The target is a DUF7718 domain-containing protein.

Target sequence: MKLTRHTYLLTLNDRKRHEHVTEQGAVKQFTVQYETFIEGNWCPVIRYDTAHGFPHMDRIRPDDTVEKIPLLTKDLGEALTFADQDIDENWARYKEAYLKRKRA

Starting minibinder sequence: SDEERRQIFIEQLEKQLAKSQKKLEEVNGLINGGEFEKFSEERQKNLKKRRDNLIELIKRYQREIRRLR

Co-folded model of the target and the binder:
Amino acid sequence: MKLTRHTYLLTLNDRKRHEHVTEQGAVKQFTVQYETFIEGNWCPVIRYDTAHGFPHMDRIRPDDTVEKIPLLTKDLGEALTFADQDIDENWARYKEAYLKRKRA
Amino acid sequence: SDEERRQIFIEQLEKQLAKSQKKLEEVNGLINGGEFEKFSEERQKNLKKRRDNLIELIKRYQREIRRLR
């Protein structure tokens, strides 16, 4: 089992946390999370993980309630690649939606 | 030092910018390619959405880099 863990700064106030476990070249589990810095705290906004034995996306609201969305693929390697790409490309849109809900 | 931390951060943003630019080139290649009309309508829409989002993201990274320099 091999653990890989990285934190990537997207901006001064935005970061992606990436963690995955491989065994014999196969992805066994992962967590990829986008966080934004608000009022002194790193707040989770989007989390992709393999909790509960399947890959899914959590849209986390400012009140910490969660909308869980299963991914269409069951292949964990594909799910991890998609999760990384989605956060890399769309974190700013997720941030905007999160902040809009925070003000509502 | 503060200058070293700033340069490391600029370099990290430049890597993110270059990665996004490469992804935009790949997405544009699919949209402008001969196979595009053969993709499903959902995939066609997703590719165009990715293109638009990458264009905006690239502009955001360019502004952040300019601000730090």

All structures and binding outcomes described here are computed predictions rather than measurements.

## Variant 1: Phe9

On mutation of binder phenylalanine 9 to methionine, affinity is predicted to fall sharply. Phe9, in the first helix, rests against the target's Leu9, Thr11 and Leu12, whereas the variant has no reliable bound structure. Both side chains are hydrophobic, and the contacts do not explain the loss. The starting design remains the baseline.

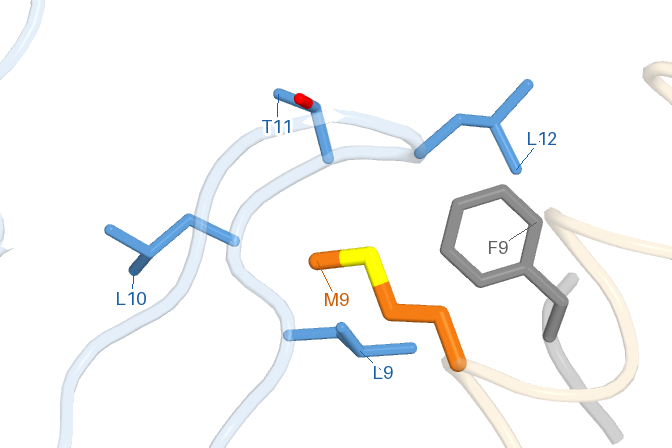
Binder phenylalanine 9 (gray) to methionine (orange), with target Leu9, Leu10, Thr11 and Leu12 in blue. In every panel, a dashed line is a polar contact in that particular model; the text counts only contacts that most of the models share.

## Variant 2: Gln16

The computed effect of glutamine 16 to histidine is to reduce binding greatly. The glutamine, also in the first helix, only grazes target Leu9 and Leu10. With histidine the binder's placement becomes uncertain, for reasons these slight contacts do not reveal.

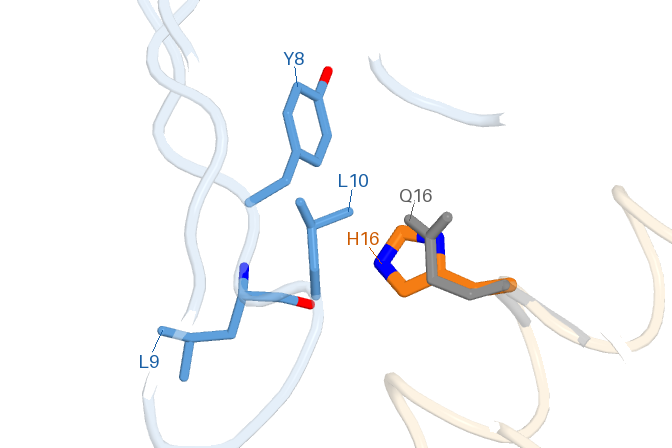
Glutamine 16 to histidine, overlaid on the baseline pose, with target Tyr8, Leu9 and Leu10.

## Variant 3: Glu56

As for glutamate 56 to phenylalanine, the design is expected to bind much worse. Glu56, in the second helix, has no consistent partner on the target, so no lost contact accounts for the variant's poorly defined complex.

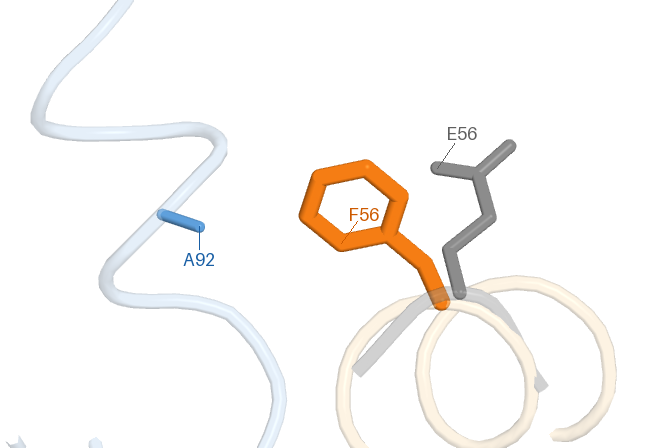
Glutamate 56 to phenylalanine, superposed on the baseline pose, with target Ala92.

## Variant 4: Arg60

In the arginine 60 to valine variant, the binder's modelled hold on the target is stronger. Arg60, in the second helix, lies against target Trp91 but brings its positive charge near target Lys95. Valine keeps the tryptophan contact without the charge, so relief of repulsion plausibly explains the gain. Although binder Phe9 loses contact with target Thr11, this variant becomes the baseline.

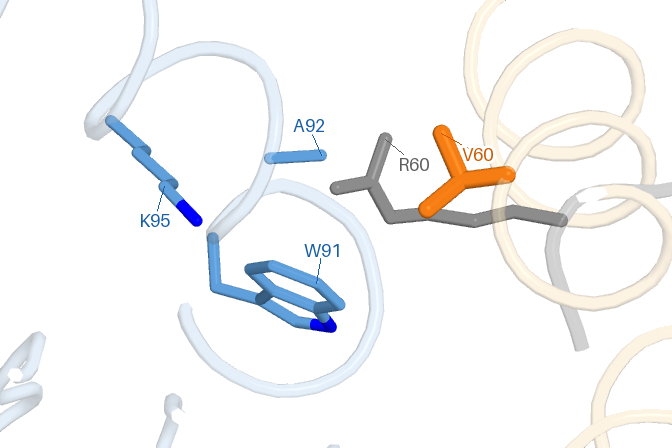
Arginine 60 to valine, with target Trp91, Ala92 and Lys95.

## Variant 5: Leu57

With leucine 57 changed to histidine, predicted affinity drops steeply. Leu57 sits in the second helix against target Glu89 and Trp91, and the variant cannot be placed with confidence. A polar, planar ring may be a poor substitute for an aliphatic side chain beside the tryptophan.

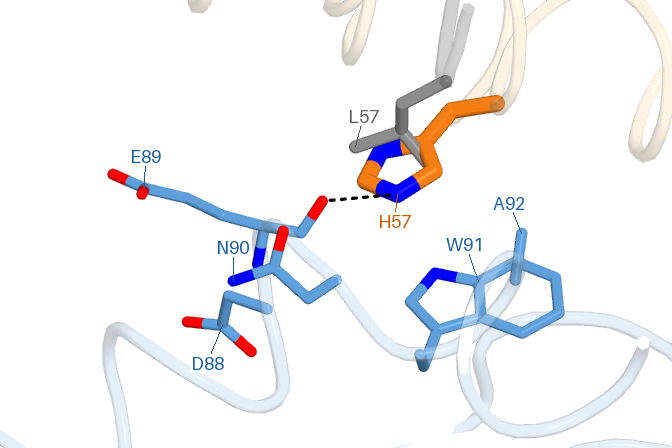
Leucine 57 to histidine, with target residues Asp88 through Ala92.

## Variant 6: Asn53

Mutating asparagine 53 to serine greatly reduces computed binding. In the baseline, this second-helix asparagine hydrogen-bonds to target Asn90 and leans on target Arg93. No dependable complex emerges with serine, which may be too short to maintain these contacts.

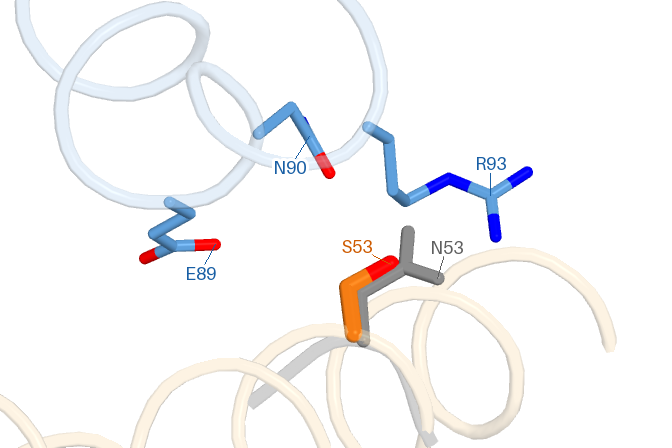
Asparagine 53 to serine, overlaid on the baseline pose, with target Glu89, Asn90 and Arg93.

## Variant 7: Asn53

As for asparagine 53 to aspartate, the design is again predicted to bind far worse, and its position is unresolved. Aspartate preserves the size of asparagine and might attract target Arg93, but it cannot donate a hydrogen bond and adds negative charge near target Glu89. Together, the two substitutions suggest that the neutral amide matters.

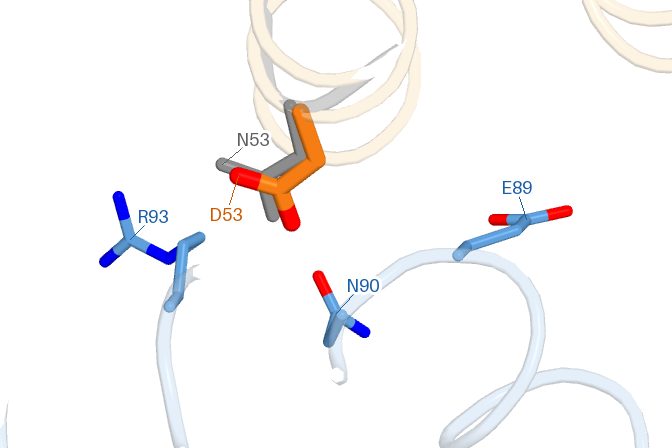
Asparagine 53 to aspartate, superposed on the baseline pose, with target Glu89, Asn90 and Arg93.

## Variant 8: Lys23

In the lysine 23 to histidine variant, the expected hold on the target is much weaker. Lys23, in the first helix, makes only marginal contact with target Glu89, yet the variant lacks a clear binding mode. Longer-range attraction to target Asp88 and Glu89 could be involved, but direct contacts do not explain the result.

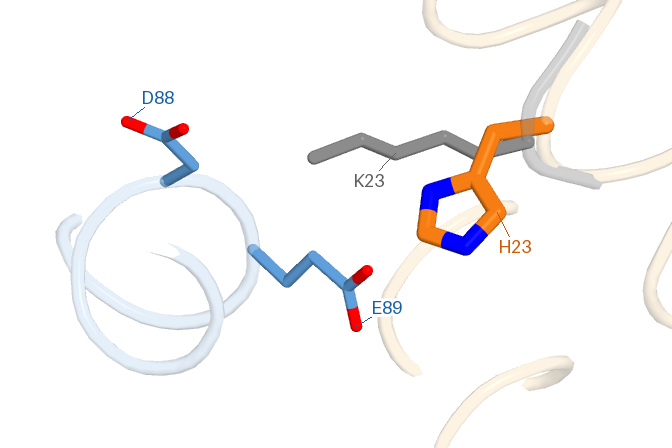
Lysine 23 to histidine, overlaid on the baseline pose, with target Asp88 and Glu89.

## Variant 9: Arg50

On mutation of arginine 50 to leucine, affinity is predicted to decline severely. From the second helix, Arg50 forms a salt bridge with target Glu89 and a hydrogen bond with target Gln85. Leucine can supply neither, which probably explains why no convincing complex is found.

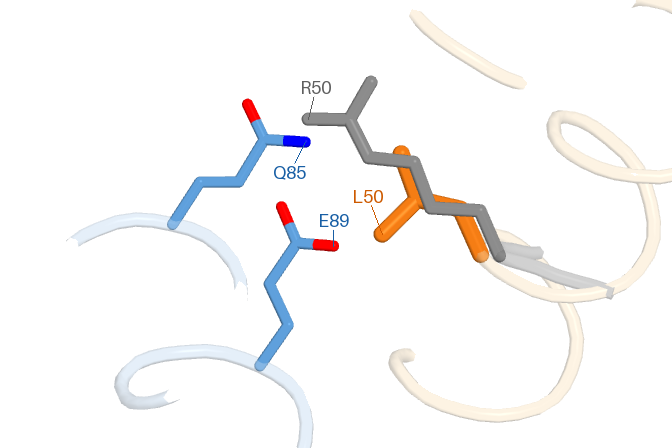
Arginine 50 to leucine, laid onto the baseline pose, with target Gln85 and Glu89.

## Variant 10: Arg50

The modelled effect of arginine 50 to methionine is a large loss of binding, with the bound geometry left in doubt. Methionine retains much of arginine's length and flexibility, but these apparently cannot replace a charged group facing target Glu89.

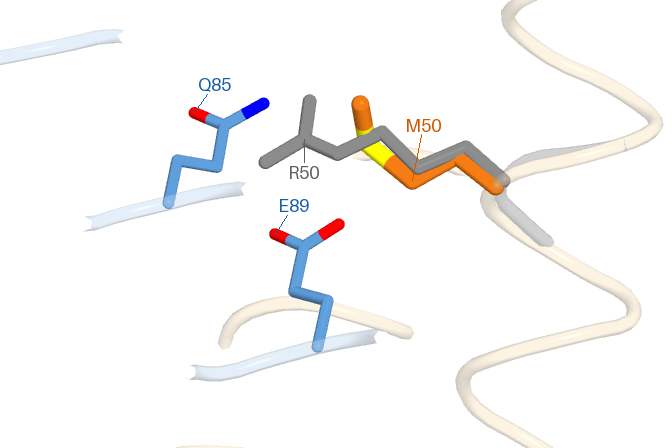
Arginine 50 to methionine, overlaid on the baseline pose, with target Gln85 and Glu89.

## Variant 11: Arg50

With arginine 50 changed to tyrosine, the design is expected to bind far less well. The hydroxyl could in principle hydrogen-bond to target Gln85 or Glu89, yet no trustworthy arrangement results. A bulky, neutral donor seems insufficient here.

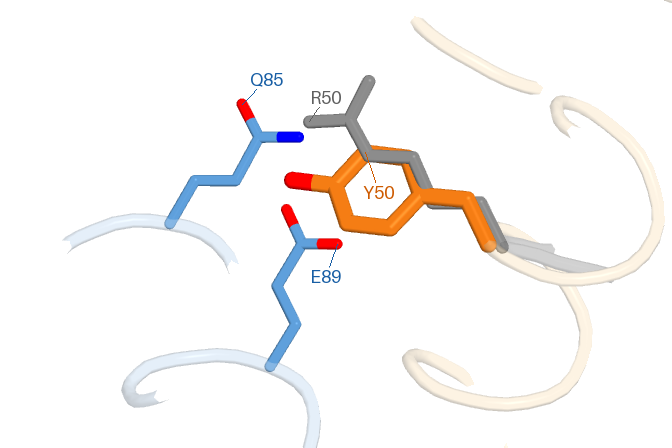
Arginine 50 to tyrosine, superposed on the baseline pose, with target Gln85 and Glu89.

## Variant 12: Arg50

In the arginine 50 to asparagine variant, the computed hold is likewise much weaker, and the binder's placement is unreliable. Asparagine is polar but short and uncharged. All four replacements remove the charge that pairs with target Glu89, which is the simplest inferred cause of their shared outcome.

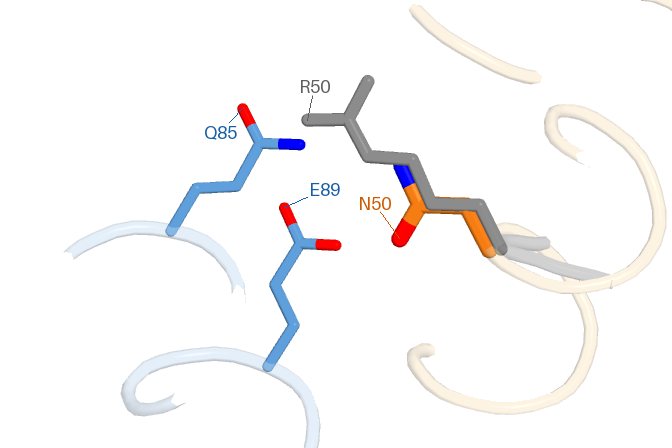
Arginine 50 to asparagine, laid onto the baseline pose, with target Gln85 and Glu89.

## Variant 13: Gly33

On mutation of glycine 33 to serine, predicted affinity stays about the same. Neither residue engages the target consistently from this position in the binder's loop. Binder Arg50 loses its hydrogen bond to target Gln85, which suggests that this bond contributes little. The serine is not carried forward.

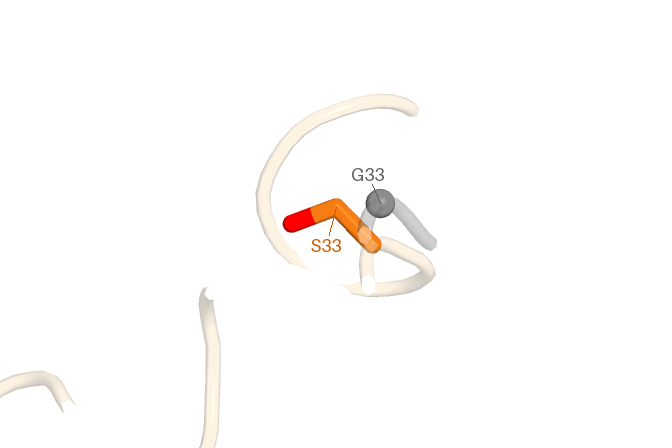
Glycine 33 to serine, with no target residue near enough to be drawn.

## Variant 14: Tyr61

Changing tyrosine 61 to arginine sharply reduces modelled binding. Tyr61, in the second helix, both hydrogen-bonds to target Trp91 and lies against it, while the variant has no well-defined interface. A flexible, charged side chain probably cannot reproduce the combined fit of ring and hydroxyl.

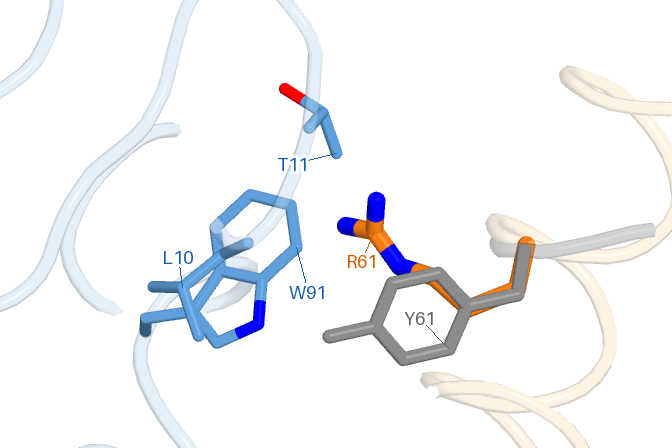
Tyrosine 61 to arginine, overlaid on the baseline pose, with target Leu10, Thr11 and Trp91.

## Variant 15: Gln16

As for glutamine 16 to histidine, now on the baseline carrying Val60, the design is predicted to bind better. Where glutamine merely brushes the target strand, histidine hydrogen-bonds to the backbone of target Leu9 and sets its ring against target Leu10. Binder Phe9 gains contact with target Leu9, and binder Glu64 with target Thr11, while binder Arg50 loses its bond to target Gln85.

The same mutation is strongly unfavorable in variant 2, which differs only at binder position 60. The benefit of histidine may therefore depend on first removing the repulsion there. The baseline now carries both His16 and Val60.

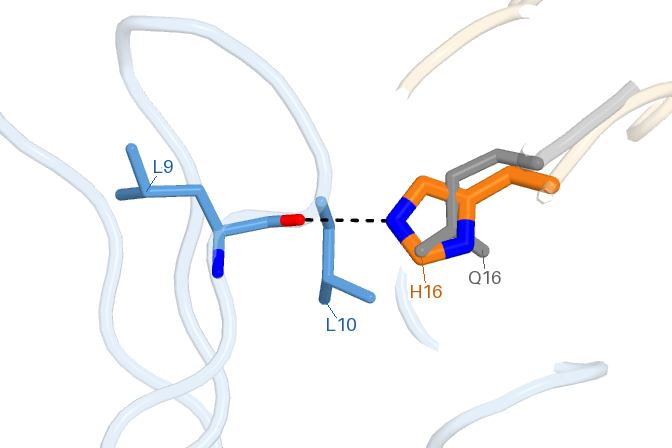
Glutamine 16 to histidine, with target Leu9 and Leu10.

## Variant 16: Arg50

In the arginine 50 to methionine variant of this new baseline, the expected hold on the target is far weaker. Arg50 here retains only its salt bridge with target Glu89, and without it the complex is again uncertain. This supports the inference that the charge pair matters more than the bond to target Gln85. The arginine is kept.

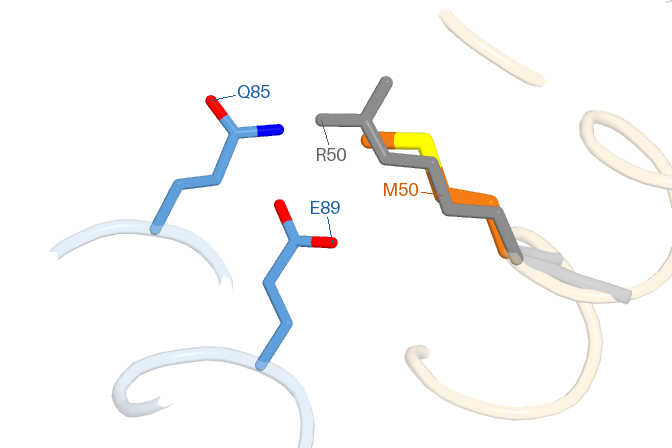
Arginine 50 to methionine, superposed on the baseline pose, with target Gln85 and Glu89.

## Variant 17: Phe9

On mutation of phenylalanine 9 to methionine in the binder carrying His16 and Val60, affinity is predicted to increase. The baseline phenylalanine touches target Leu9 and Leu12, and methionine keeps both contacts while also reaching target Thr11. Its flexible chain may follow this surface better once the rest of the interface is secured. The contrast with variant 1 cannot be assigned to either His16 or Val60 alone. Met9 is carried forward.

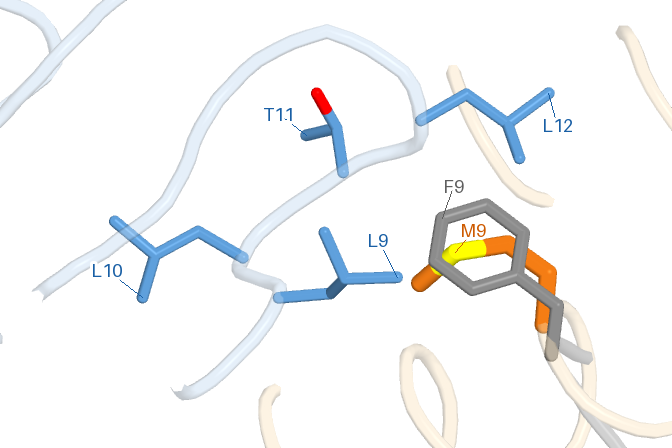
Phenylalanine 9 to methionine, with target Leu9, Leu10, Thr11 and Leu12.

## The best design and the target's preferences

The best design of the series combines Met9, His16 and Val60. It has a confidently modelled interface and is predicted to bind far better than the starting design.

Final sequence: SDEERRQIMIEQLEKHLAKSQKKLEEVNGLINGGEFEKFSEERQKNLKKRRDNLIELIKVYQREIRRLR

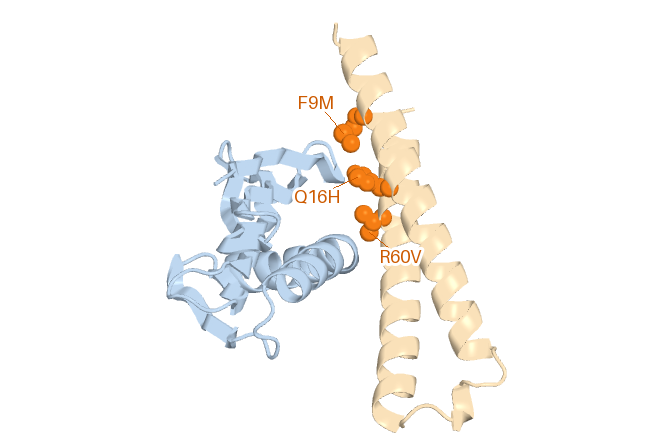
The whole final complex, with the target in pale blue, the binder in pale orange and the side chains that differ from the start as orange spheres.

The predictions favor a binder that engages two regions of the target. Along target Leu9 to Leu12, they favor hydrophobic side chains at binder positions 9 and 13, here methionine and leucine, and a histidine at 16 that both packs and bonds to the strand backbone. Met9 and His16 are conditional preferences, since each sharply lowers predicted binding when introduced alone into the starting design.

Along target Asp88 to Arg93, they favor a positive arginine at binder position 50 facing target Glu89, and a neutral amide at 53 facing target Asn90. Binder Lys19 pairs with target Asp88 and binder Leu54 rests on target Glu89, although these positions, like 13, are not varied. Target Trp91 is best served by an aliphatic leucine at binder position 57, a small uncharged valine at 60 and a hydrogen-bonding tyrosine at 61.

The predictions disfavor positive charge near target Lys95 and, on the binder, neutral replacements for Arg50, serine or aspartate at 53, histidine at 57 and arginine at 61. They also disfavor histidine at 23 and phenylalanine at 56, so a binder position with little direct contact cannot be assumed free to change.